The starting design is an 87-residue helical minibinder, modelled against a DUF427 domain-containing protein from Maritalea.

Target sequence: MVETVNDLNVELALKGVAARPDQPQHFMRVQPVGAHVEIMIGEDQLIATDNAVWLQEVGKTLYPPVIYVPQDEVTVPLDRLDKTTHCPLKGDASYYAFRDDELGWAYENPFEFSNALKGYMAFWPNKVRVVITPQ

Starting design: MSVLDKVLEALEKVYGSREKIIEKIGEIGKPNEEFEKNAKAFLKMVFKSDLEDALLLAFAAMIKFGMGGKFKRLLEIAEKLEEEENQ

This is the structural model for those sequences.
Amino acid sequence: MVETVNDLNVELALKGVAARPDQPQHFMRVQPVGAHVEIMIGEDQLIATDNAVWLQEVGKTLYPPVIYVPQDEVTVPLDRLDKTTHCPLKGDASYYAFRDDELGWAYENPFEFSNALKGYMAFWPNKVRVVITPQ
Amino acid sequence: MSVLDKVLEALEKVYGSREKIIEKIGEIGKPNEEFEKNAKAFLKMVFKSDLEDALLLAFAAMIKFGMGGKFKRLLEIAEKLEEEENQ
């Protein structure tokens, strides 16, 4: 008889946590969404993917989870802006516009301990509509 | 079982009752208005998208890093929102 393993496990949940070496209370974890994700602005579909990930980050506060998607699966033209910001956990963020409106960001060269974000980008939640379809 | 019940069961299996957890972990970083706003947004996403593992991580990490005030407050908000979501 095969017993179903408990779906929730504390040790597994903590596995793969990336923490700042100098302040481990500032940390993140990247994990697959495990579902189909579609992201739109109005009638324009920015991406439809099965390869989205959740970023969960805790720092000075508990941040809402952020969906990151493979940057190379985005189906609309985006323009890289001259804006750069710095996160001591993730590295430098590059910013992107859609039709002259800042839409989102990417950590194109993240710190080694945050390398799970390489190749992904995220969008400002108030500028897009996200639909997650459970599988 | 609800998302919250599943997460609490998993935590208590490892760390003991929530009362013992709160007593032991201290109070690094008291919650403020920004935490309140973000915790509500986080929990709404968790319940809407069944992100059980994300909620488990938040609690487990707060225990690991001694964030007792935030742990207690997140639990209080989660209980309130779960009650609202089930109505």
């Amino acid at each position: 008889m095969v017993e179903t393993v408990n779906d929730l496990n504390v040790e597994l949940a903590l596995k793969g946590v990336a923490a700042r070496p100098d302040q481990p209370q500032h940390f993140m974890r990247v994990q697959p969404v495990g579902a189909h994700v579609e992201i739109m602005i109005g009638e324009d579909q920015l991406i439809a993917t099965d390869n989205a990930v959740w970023l969960q980050e805790v720092g000075k506060t508990l941040y809402p989870p952020v969906i990151y998607v493979p940057q190379d699966e985005v189906t609309v033209p985006l323009d890289r802006l001259d804006k750069t910001t710095h996160c001591p956990l993730k590295g430098d963020a590059s910013y992107y516009a859609f039709r002259d409106d800042e839409l989102g960001w990417a950590y194109e060269n993240p710190f080694e301990f945050s390398n799970a974000l390489k190749g992904y980008m995220a969008f400002w939640p108030n500028k897009v509509r996200v639909v997650i379809t459970p599988q | 079982m609800s998302v919250l019940d599943k997460v609490l069961e998993a935590l208590e299996k490892v760390y003991g009752s929530r009362e013992k957890i709160i007593e032991k972990i201290g109070e690094i970083g008291k919650p403020n208005e920004e935490f309140e706003k973000n915790a509500k947004a986080f929990l709404k996403m968790v319940f809407k998208s069944d992100l059980e593992d994300a909620l488990l991580l938040a609690f487990a990490a707060m225990i690991k890093f001694g964030m007792g005030g935030k742990f207690k407050r997140l639990l209080e908000i989660a209980e309130k929102l779960e009650e609202e979501e089930n109505q």

The binder's fourth helix runs through the middle of the interface. Its Leu56 lies against target Leu8, Asn9, Val10 and Ala13, its Asp53 forms a salt bridge with target Arg29, and its Ala61 and Phe65 meet target Phe27. The first helix leans on target Leu8 and Val10, while the third covers target Trp54 and the loop around target Leu62. From the fifth, Lys70 reaches the backbone of target Lys60.

All structures and binding effects here are computed rather than measured, and may be mistaken. Each step mutates the working design, meaning the best one so far. Residues belong to the binder unless marked as the target's.

True or false: Leu11Ala with Ala61Pro would cost the binder some of its predicted binding.

Prediction: True, and the loss is large. No reliable bound arrangement emerges. Beforehand, Leu11 in the first helix only grazes target Val10, while Ala61 rests on target Phe27. Proline lacks the backbone hydrogen that helices rely on and may distort the fourth helix, though either mutation could contribute. Both are dropped.

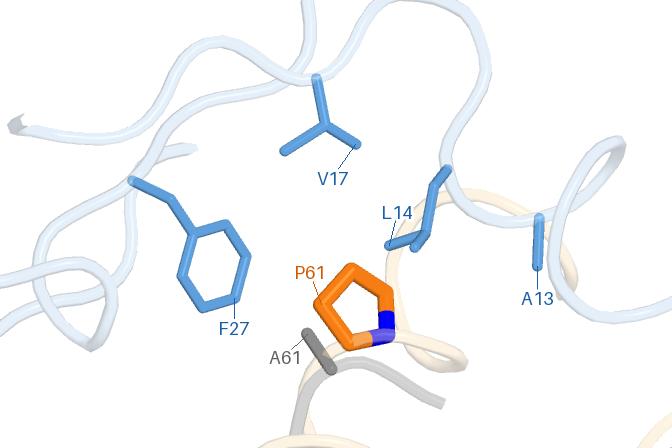
Ala61Pro near target Leu14, Val17 and Phe27, with the old side chain in gray, the new one in orange and target residues in blue. Only one of the repeated predictions is pictured each time, with dashes for its possible hydrogen bonds; the text counts only contacts that most of the models share.

Are Met45Gly and Ala61Phe together expected to improve, impair or maintain binding?

Prediction: They likely maintain it. Glycine gives up the third-helix contacts of Met45 with target Trp54 and Pro65. Phe61 meets target Phe27 as alanine did, but Phe65 loses touch with that ring, and Lys6 and Glu9 pick up target Asn6. Gains and losses may cancel. The starting design stays.

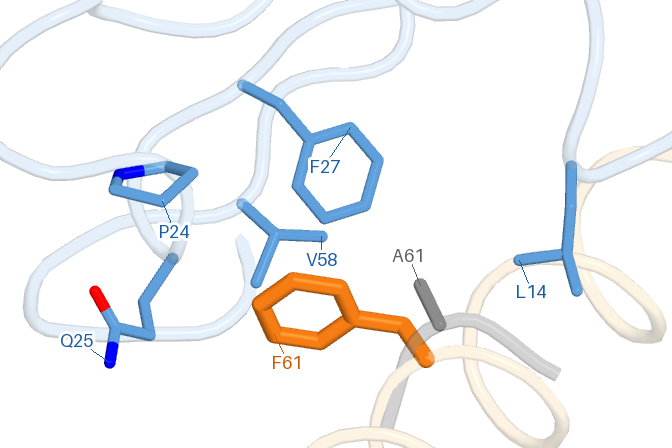
Ala61Phe with target Leu14, Pro24, Gln25, Phe27 and Val58.

Any predicted binding penalty from Ile28Lys?

Prediction: None; it's a large bonus. Neither residue at this loop position makes steady contact with the target. The binder shifts, bringing Phe42 onto target Tyr63, Ser49 onto target Trp54, and Asp53 into a backbone hydrogen bond with target Arg29, while Ala10, Val14 and Glu34 lose contacts. The effect seems indirect, and the contacts don't reveal its cause. Lys28 joins the working design.

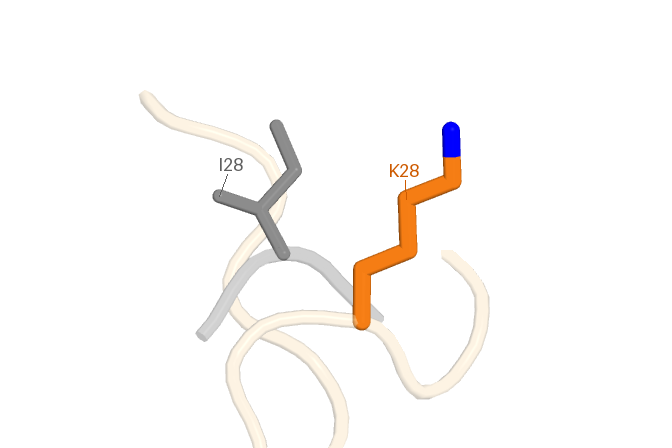
Ile28Lys, with the old binder laid onto the new pose and no target residue near enough to draw.

Is Ala61Ile with Lys64Arg a predicted upgrade over the working design?

Prediction: No, it's a steep downgrade. Ala61 and Lys64, a turn apart on the fourth helix, sit against target Phe27 and Leu14 respectively, and the mutant has no convincing placement on the target. Branched isoleucine may fit poorly here, but arginine could share the blame. Neither is kept.

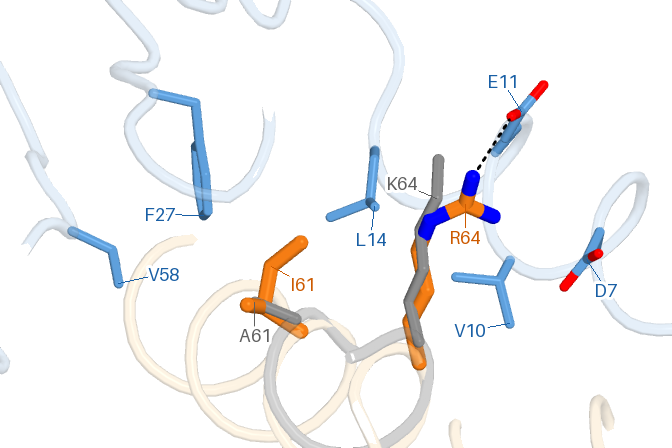
Lys64Arg and Ala61Ile among target residues including Glu11, Leu14 and Phe27.

True or false: Val7Thr with Asp53Asn would weaken predicted binding.

Prediction: True, some binding is lost. Position 7, in the first helix, has no lasting contact either way, and Asn53 keeps the backbone hydrogen bond to target Arg29. Removing a negative charge near that arginine may hurt, as may putting threonine in a helix. Contacts with target Tyr63 and Trp54 also lapse elsewhere. The pair is set aside.

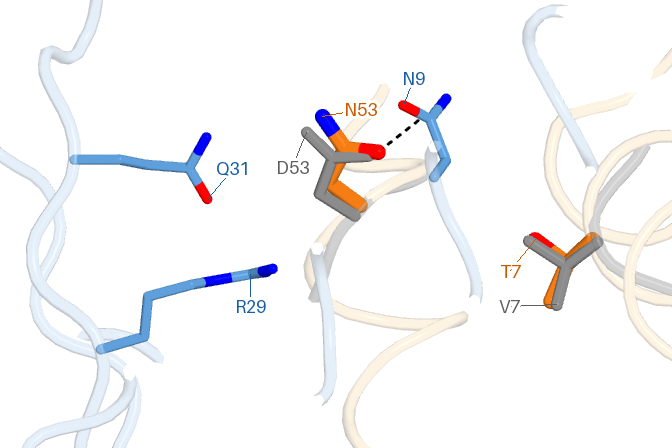
Asp53Asn and Val7Thr with target Asn9, Arg29 and Gln31.

Should we expect Phe65Ile to improve, impair or maintain binding?

Prediction: It likely impairs it. Phe65, at the end of the fourth helix, lies against target Pro24 and Gln25. Isoleucine keeps only target Gln25, and the binder moves. New first-helix contacts with target Asn6 apparently don't make up for the ring's reach across this loop, so Phe65 stays.

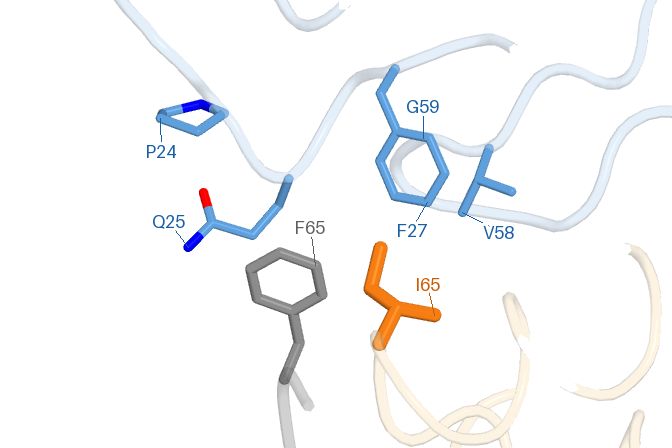
Phe65Ile near target Pro24, Gln25 and Phe27.

Does Phe65Leu carry a predicted binding penalty?

Prediction: Yes, it does. Leucine also holds target Gln25 and loses target Pro24 as the binder shifts. Since leucine suits helices better than isoleucine, their shared shortcoming is probably the missing flat ring, a good partner for proline. The working design is unchanged.

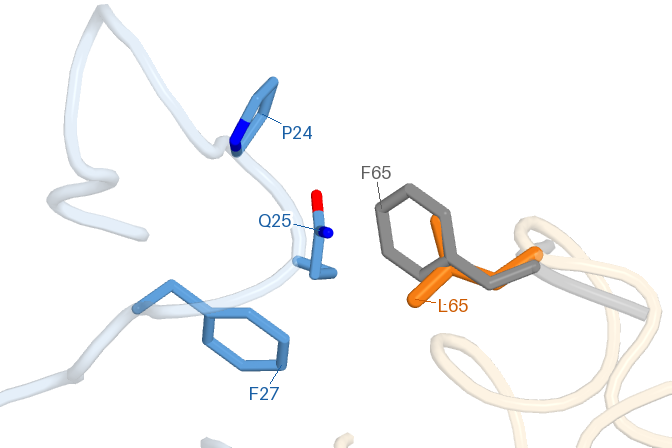
Phe65Leu beside target Pro24, Gln25 and Phe27.

Is Leu51Ile an upgrade for modelled binding?

Prediction: No, it's a downgrade. This loop residue touches target Trp54 and Pro65 in both versions, so the contacts don't explain the result. Moving the branch closer to the backbone might strain the loop or loosen the fit. Leu51 is retained.

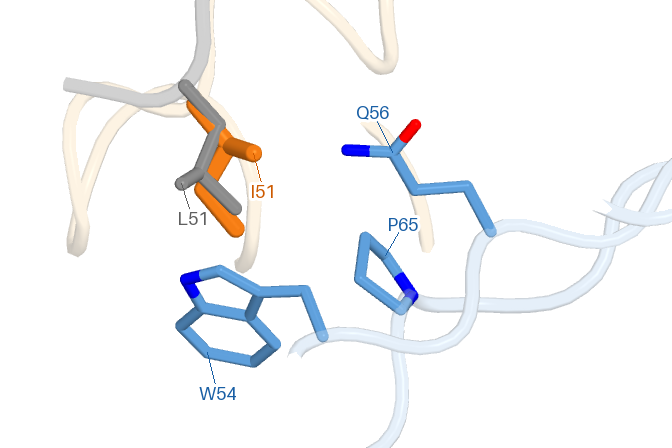
Leu51Ile with target Trp54, Gln56 and Pro65.

True or false: Ala54Val with Phe65Tyr would reduce predicted binding.

Prediction: True, by a wide margin. In the fourth helix, Val54 stays against target Gln56 and adds a backbone hydrogen bond to it. Tyr65 keeps target Pro24 and trades target Gln25 for Val17 and Phe27. However, the binder repositions, and Phe42 leaves target Tyr63 and Pro64. Extra bulk at either site may disturb the overall fit, and both mutations are discarded.

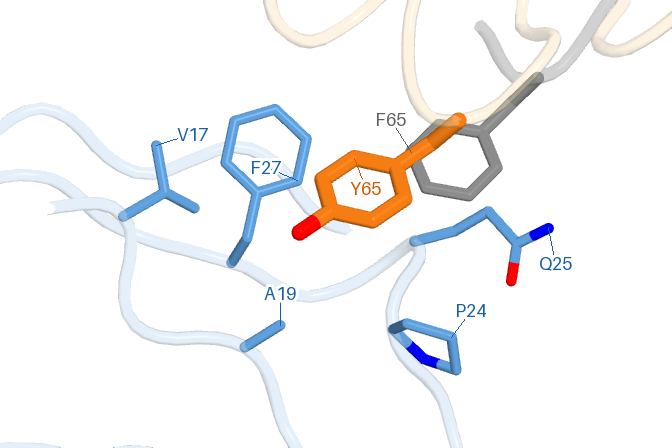
Phe65Tyr with target Val17, Ala19, Pro24, Gln25 and Phe27.

Is Lys64Gln expected to improve, impair or maintain binding?

Prediction: It likely impairs it severely. Lys64 rests on target Leu14, whereas glutamine finds no steady partner and the binder shifts. Lysine's long hydrocarbon stem can cover a leucine, which shorter glutamine may fail to do. The lost charge could matter too. Lys64 stays.

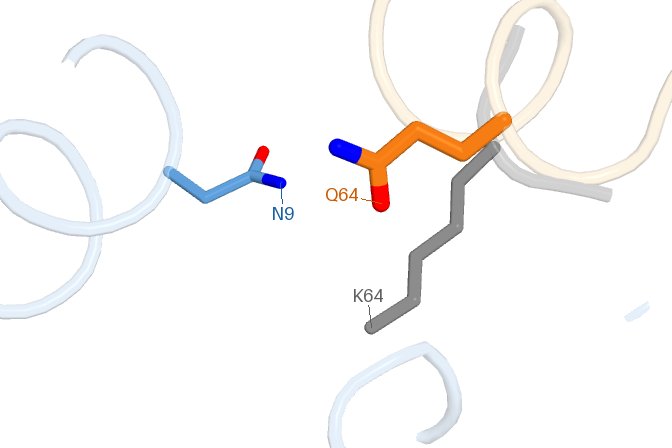
Lys64Gln and target Asn9, with the old binder laid onto the new pose.

Any computed binding penalty from Phe35Gln with Leu51Ile?

Prediction: Yes, a heavy one. Phe35 in the third helix presses on target Leu62, while glutamine instead hydrogen bonds to the backbone of target Lys60. The binder moves, and Lys70 loses its own bond to that backbone. Ile51 still touches target Trp54 and Pro65. Leu51Ile alone costs less, which suggests that replacing the nonpolar ring adds harm. Neither is carried forward.

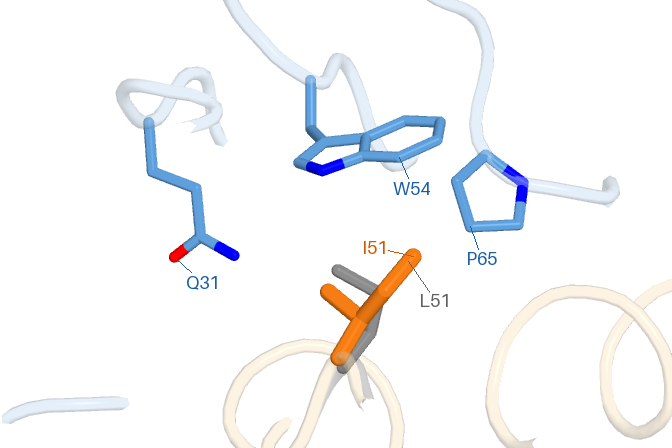
Leu51Ile near target Gln31, Trp54 and Pro65.

Is Lys70Ala a predicted upgrade over the working design?

Prediction: No, it's a major downgrade. Lys70 donates a hydrogen bond to the backbone of target Lys60. Alanine has neither the reach nor the amino group, and makes no lasting contact. Phe42 and Ser49 also slip off target Tyr63 and Trp54. The lysine probably anchors this target loop, and it is kept.

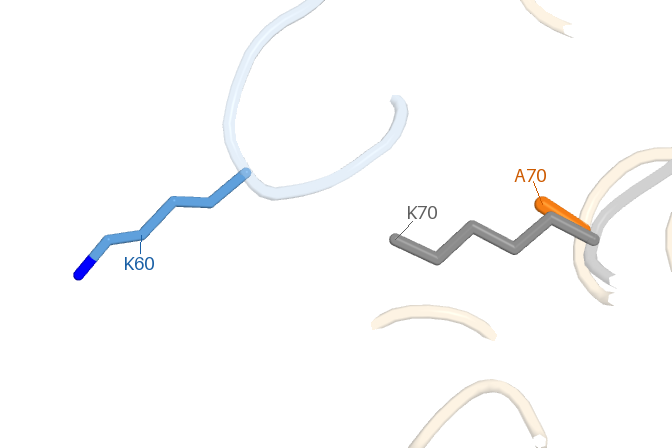
Lys70Ala beside target Lys60.

True or false: Ala41Gly would cost some predicted binding.

Prediction: True, binding drops. Ala41 only brushes target Pro64, and glycine loses even that, while Ser49 leaves target Trp54. Such light contact may not be the whole story, since flexible glycine could also destabilize the third helix. Ala41 remains.

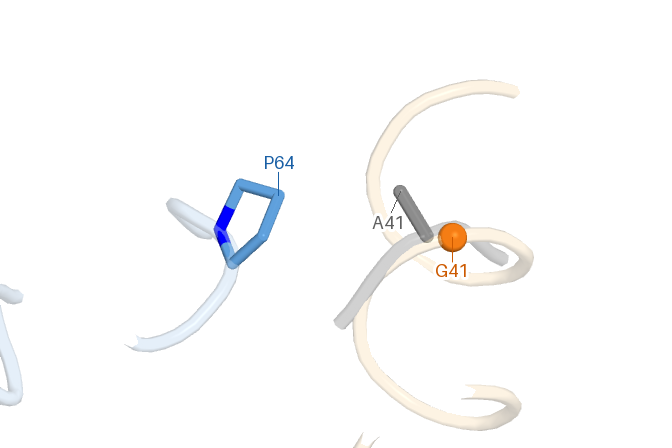
Ala41Gly next to target Pro64.

Should Met45Trp with Ala58Ile be expected to improve, impair or maintain binding?

Prediction: The pair likely improves it greatly. Trp45 meets the same target Trp54 and Pro65 as methionine, but with a broad aromatic face. In the fourth helix, Ala58 just grazes target Leu62, while Ile58 also lightly reaches target Phe27, Gln56 and Val58. The binder resettles, with Lys6 and Glu9 engaging target Asn6 and Phe42 leaving target Tyr63, Pro64 and Pro65. Fuller nonpolar packing is a plausible reason, though neither mutation can be credited alone. Both join Lys28 in the working design.

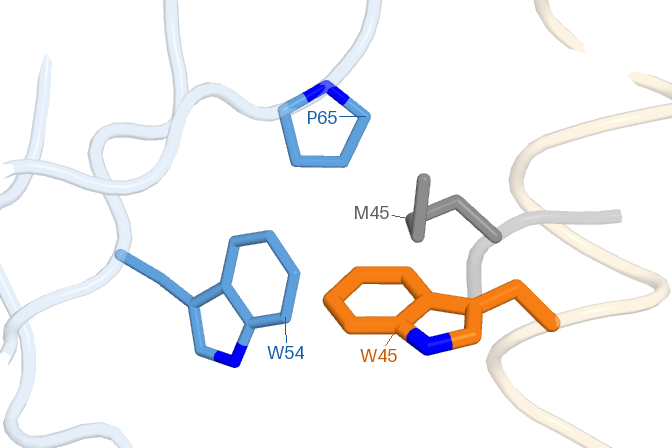
Met45Trp with target Trp54 and Pro65.

Any predicted binding penalty from Ala39Ser with Glu52Lys?

Prediction: None, and no bonus either. Position 39 in the third helix still skims target Leu62. Position 52 in the fourth still lies on target Leu8 despite its reversed charge, suggesting that this contact uses the side chain's stem. Leu74 gains target Leu62, while Lys6 and Glu9 release target Asn6. The pair is not adopted.

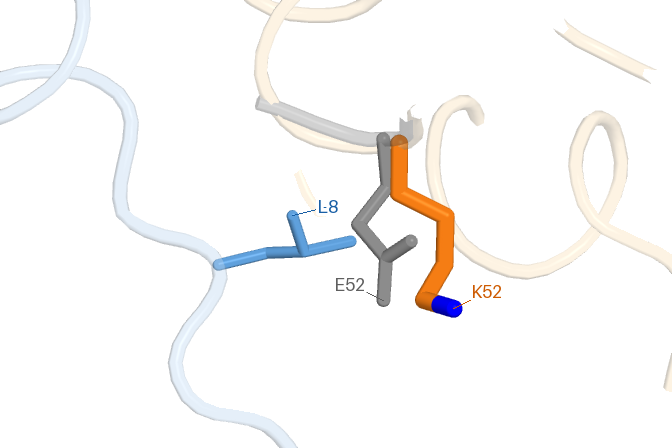
Glu52Lys beside target Leu8.

Is Leu56Ile an upgrade for computed binding?

Prediction: No, it's a downgrade. Leu56 spans target Leu8, Asn9, Val10 and Ala13, but isoleucine reaches only target Val10, and Ala10 also comes off target Leu8. The two side chains are the same size, so shape probably makes the difference. Leu56 stays.

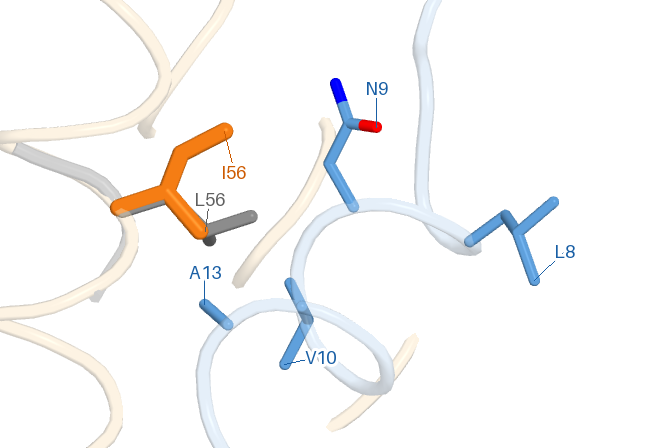
Leu56Ile with target Leu8, Asn9, Val10 and Ala13.

True or false: Ala61Phe on its own would weaken predicted binding.

Prediction: True, and sharply. Phe61 keeps target Phe27 and adds target Leu14 and Val17, but Phe65 loses target Val17, Ala19 and Phe27. The two binder rings appear to compete for one surface. The same mutation is roughly neutral alongside Met45Gly in the starting design, so its cost seems to depend on context. Ala61 is kept.

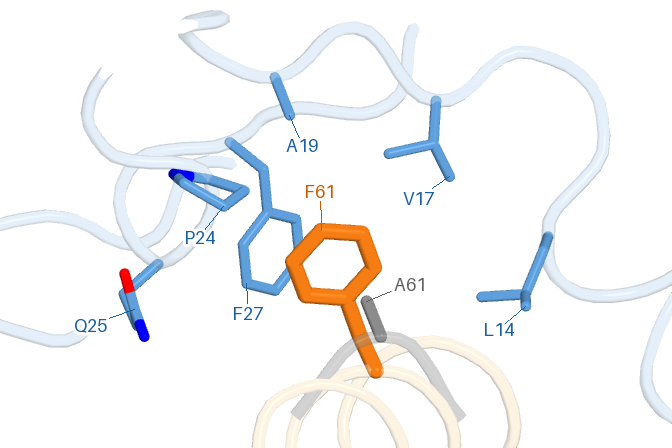
Ala61Phe among target residues including Leu14, Val17, Ala19 and Phe27.

Are Lys6Pro and Ala61Val together expected to improve, impair or maintain binding?

Prediction: They likely impair it badly. In the working design, Lys6 touches target Asn6 and makes a backbone hydrogen bond with it, and Ala61 sits on target Phe27. The mutant cannot be placed with confidence. Proline may disrupt the first helix and branched valine may suit the fourth poorly, but their effects can't be separated. Both are dropped.

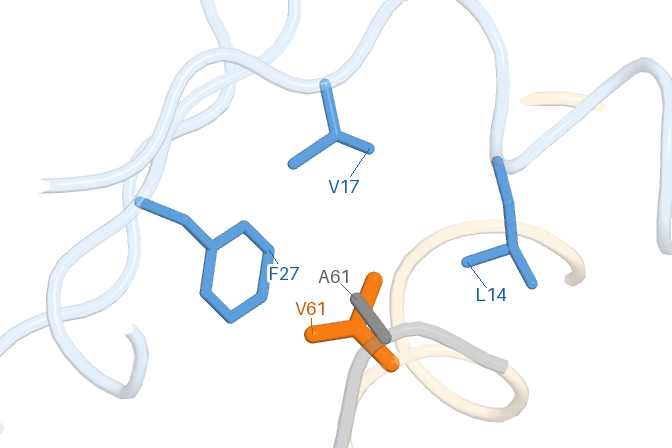
Ala61Val with target Leu14, Val17 and Phe27.

The best design overall carries Ile28Lys, Met45Trp and Ala58Ile. It is predicted to bind far better than the starting design, with a confidently modelled interface.

Final design: MSVLDKVLEALEKVYGSREKIIEKIGEKGKPNEEFEKNAKAFLKWVFKSDLEDALLLIFAAMIKFGMGGKFKRLLEIAEKLEEEENQ

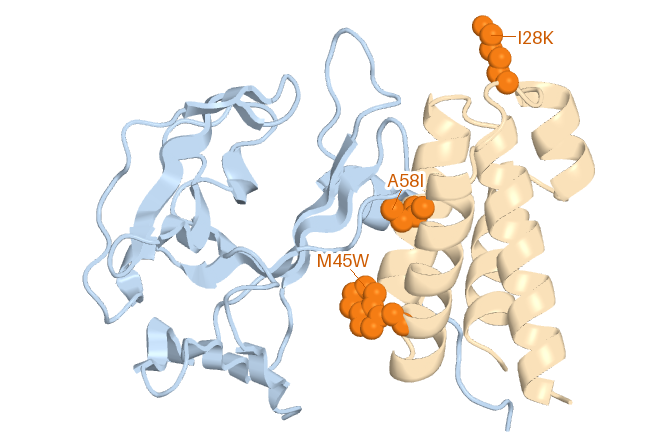
The final complex, with the target in pale blue, the binder in pale orange and side chains that differ from the start as orange spheres.

For this target, the predictions favor a largely nonpolar interface centered on the fourth helix. They prefer leucine at 56 against target Leu8 through Ala13, small alanine at 61 over target Phe27, and phenylalanine at 65 across target Pro24, Gln25 and their neighbors. Lysine suits position 64, where it covers target Leu14, and position 70, where it hydrogen bonds to the backbone of target Gly59 and Lys60.

Along the third helix, the favored design keeps Phe35 on target Leu62, with Asn38 supplying hydrogen bonds to the same loop. Tryptophan at 45, facing target Trp54 and Pro65, is favored in combination with isoleucine at 58. Lysine at 28 is preferred to isoleucine even though it lies away from the interface.

The predictions discourage isoleucine in place of leucine at 51 or 56, aliphatic replacements for Phe65, glycine at 41, and shortening Lys64 or Lys70. Every pair that puts proline, valine or isoleucine at 61 also fares very poorly. Added bulk is best judged by its effect on the neighbors, because a side chain can gain contacts of its own while the design as a whole loses predicted binding.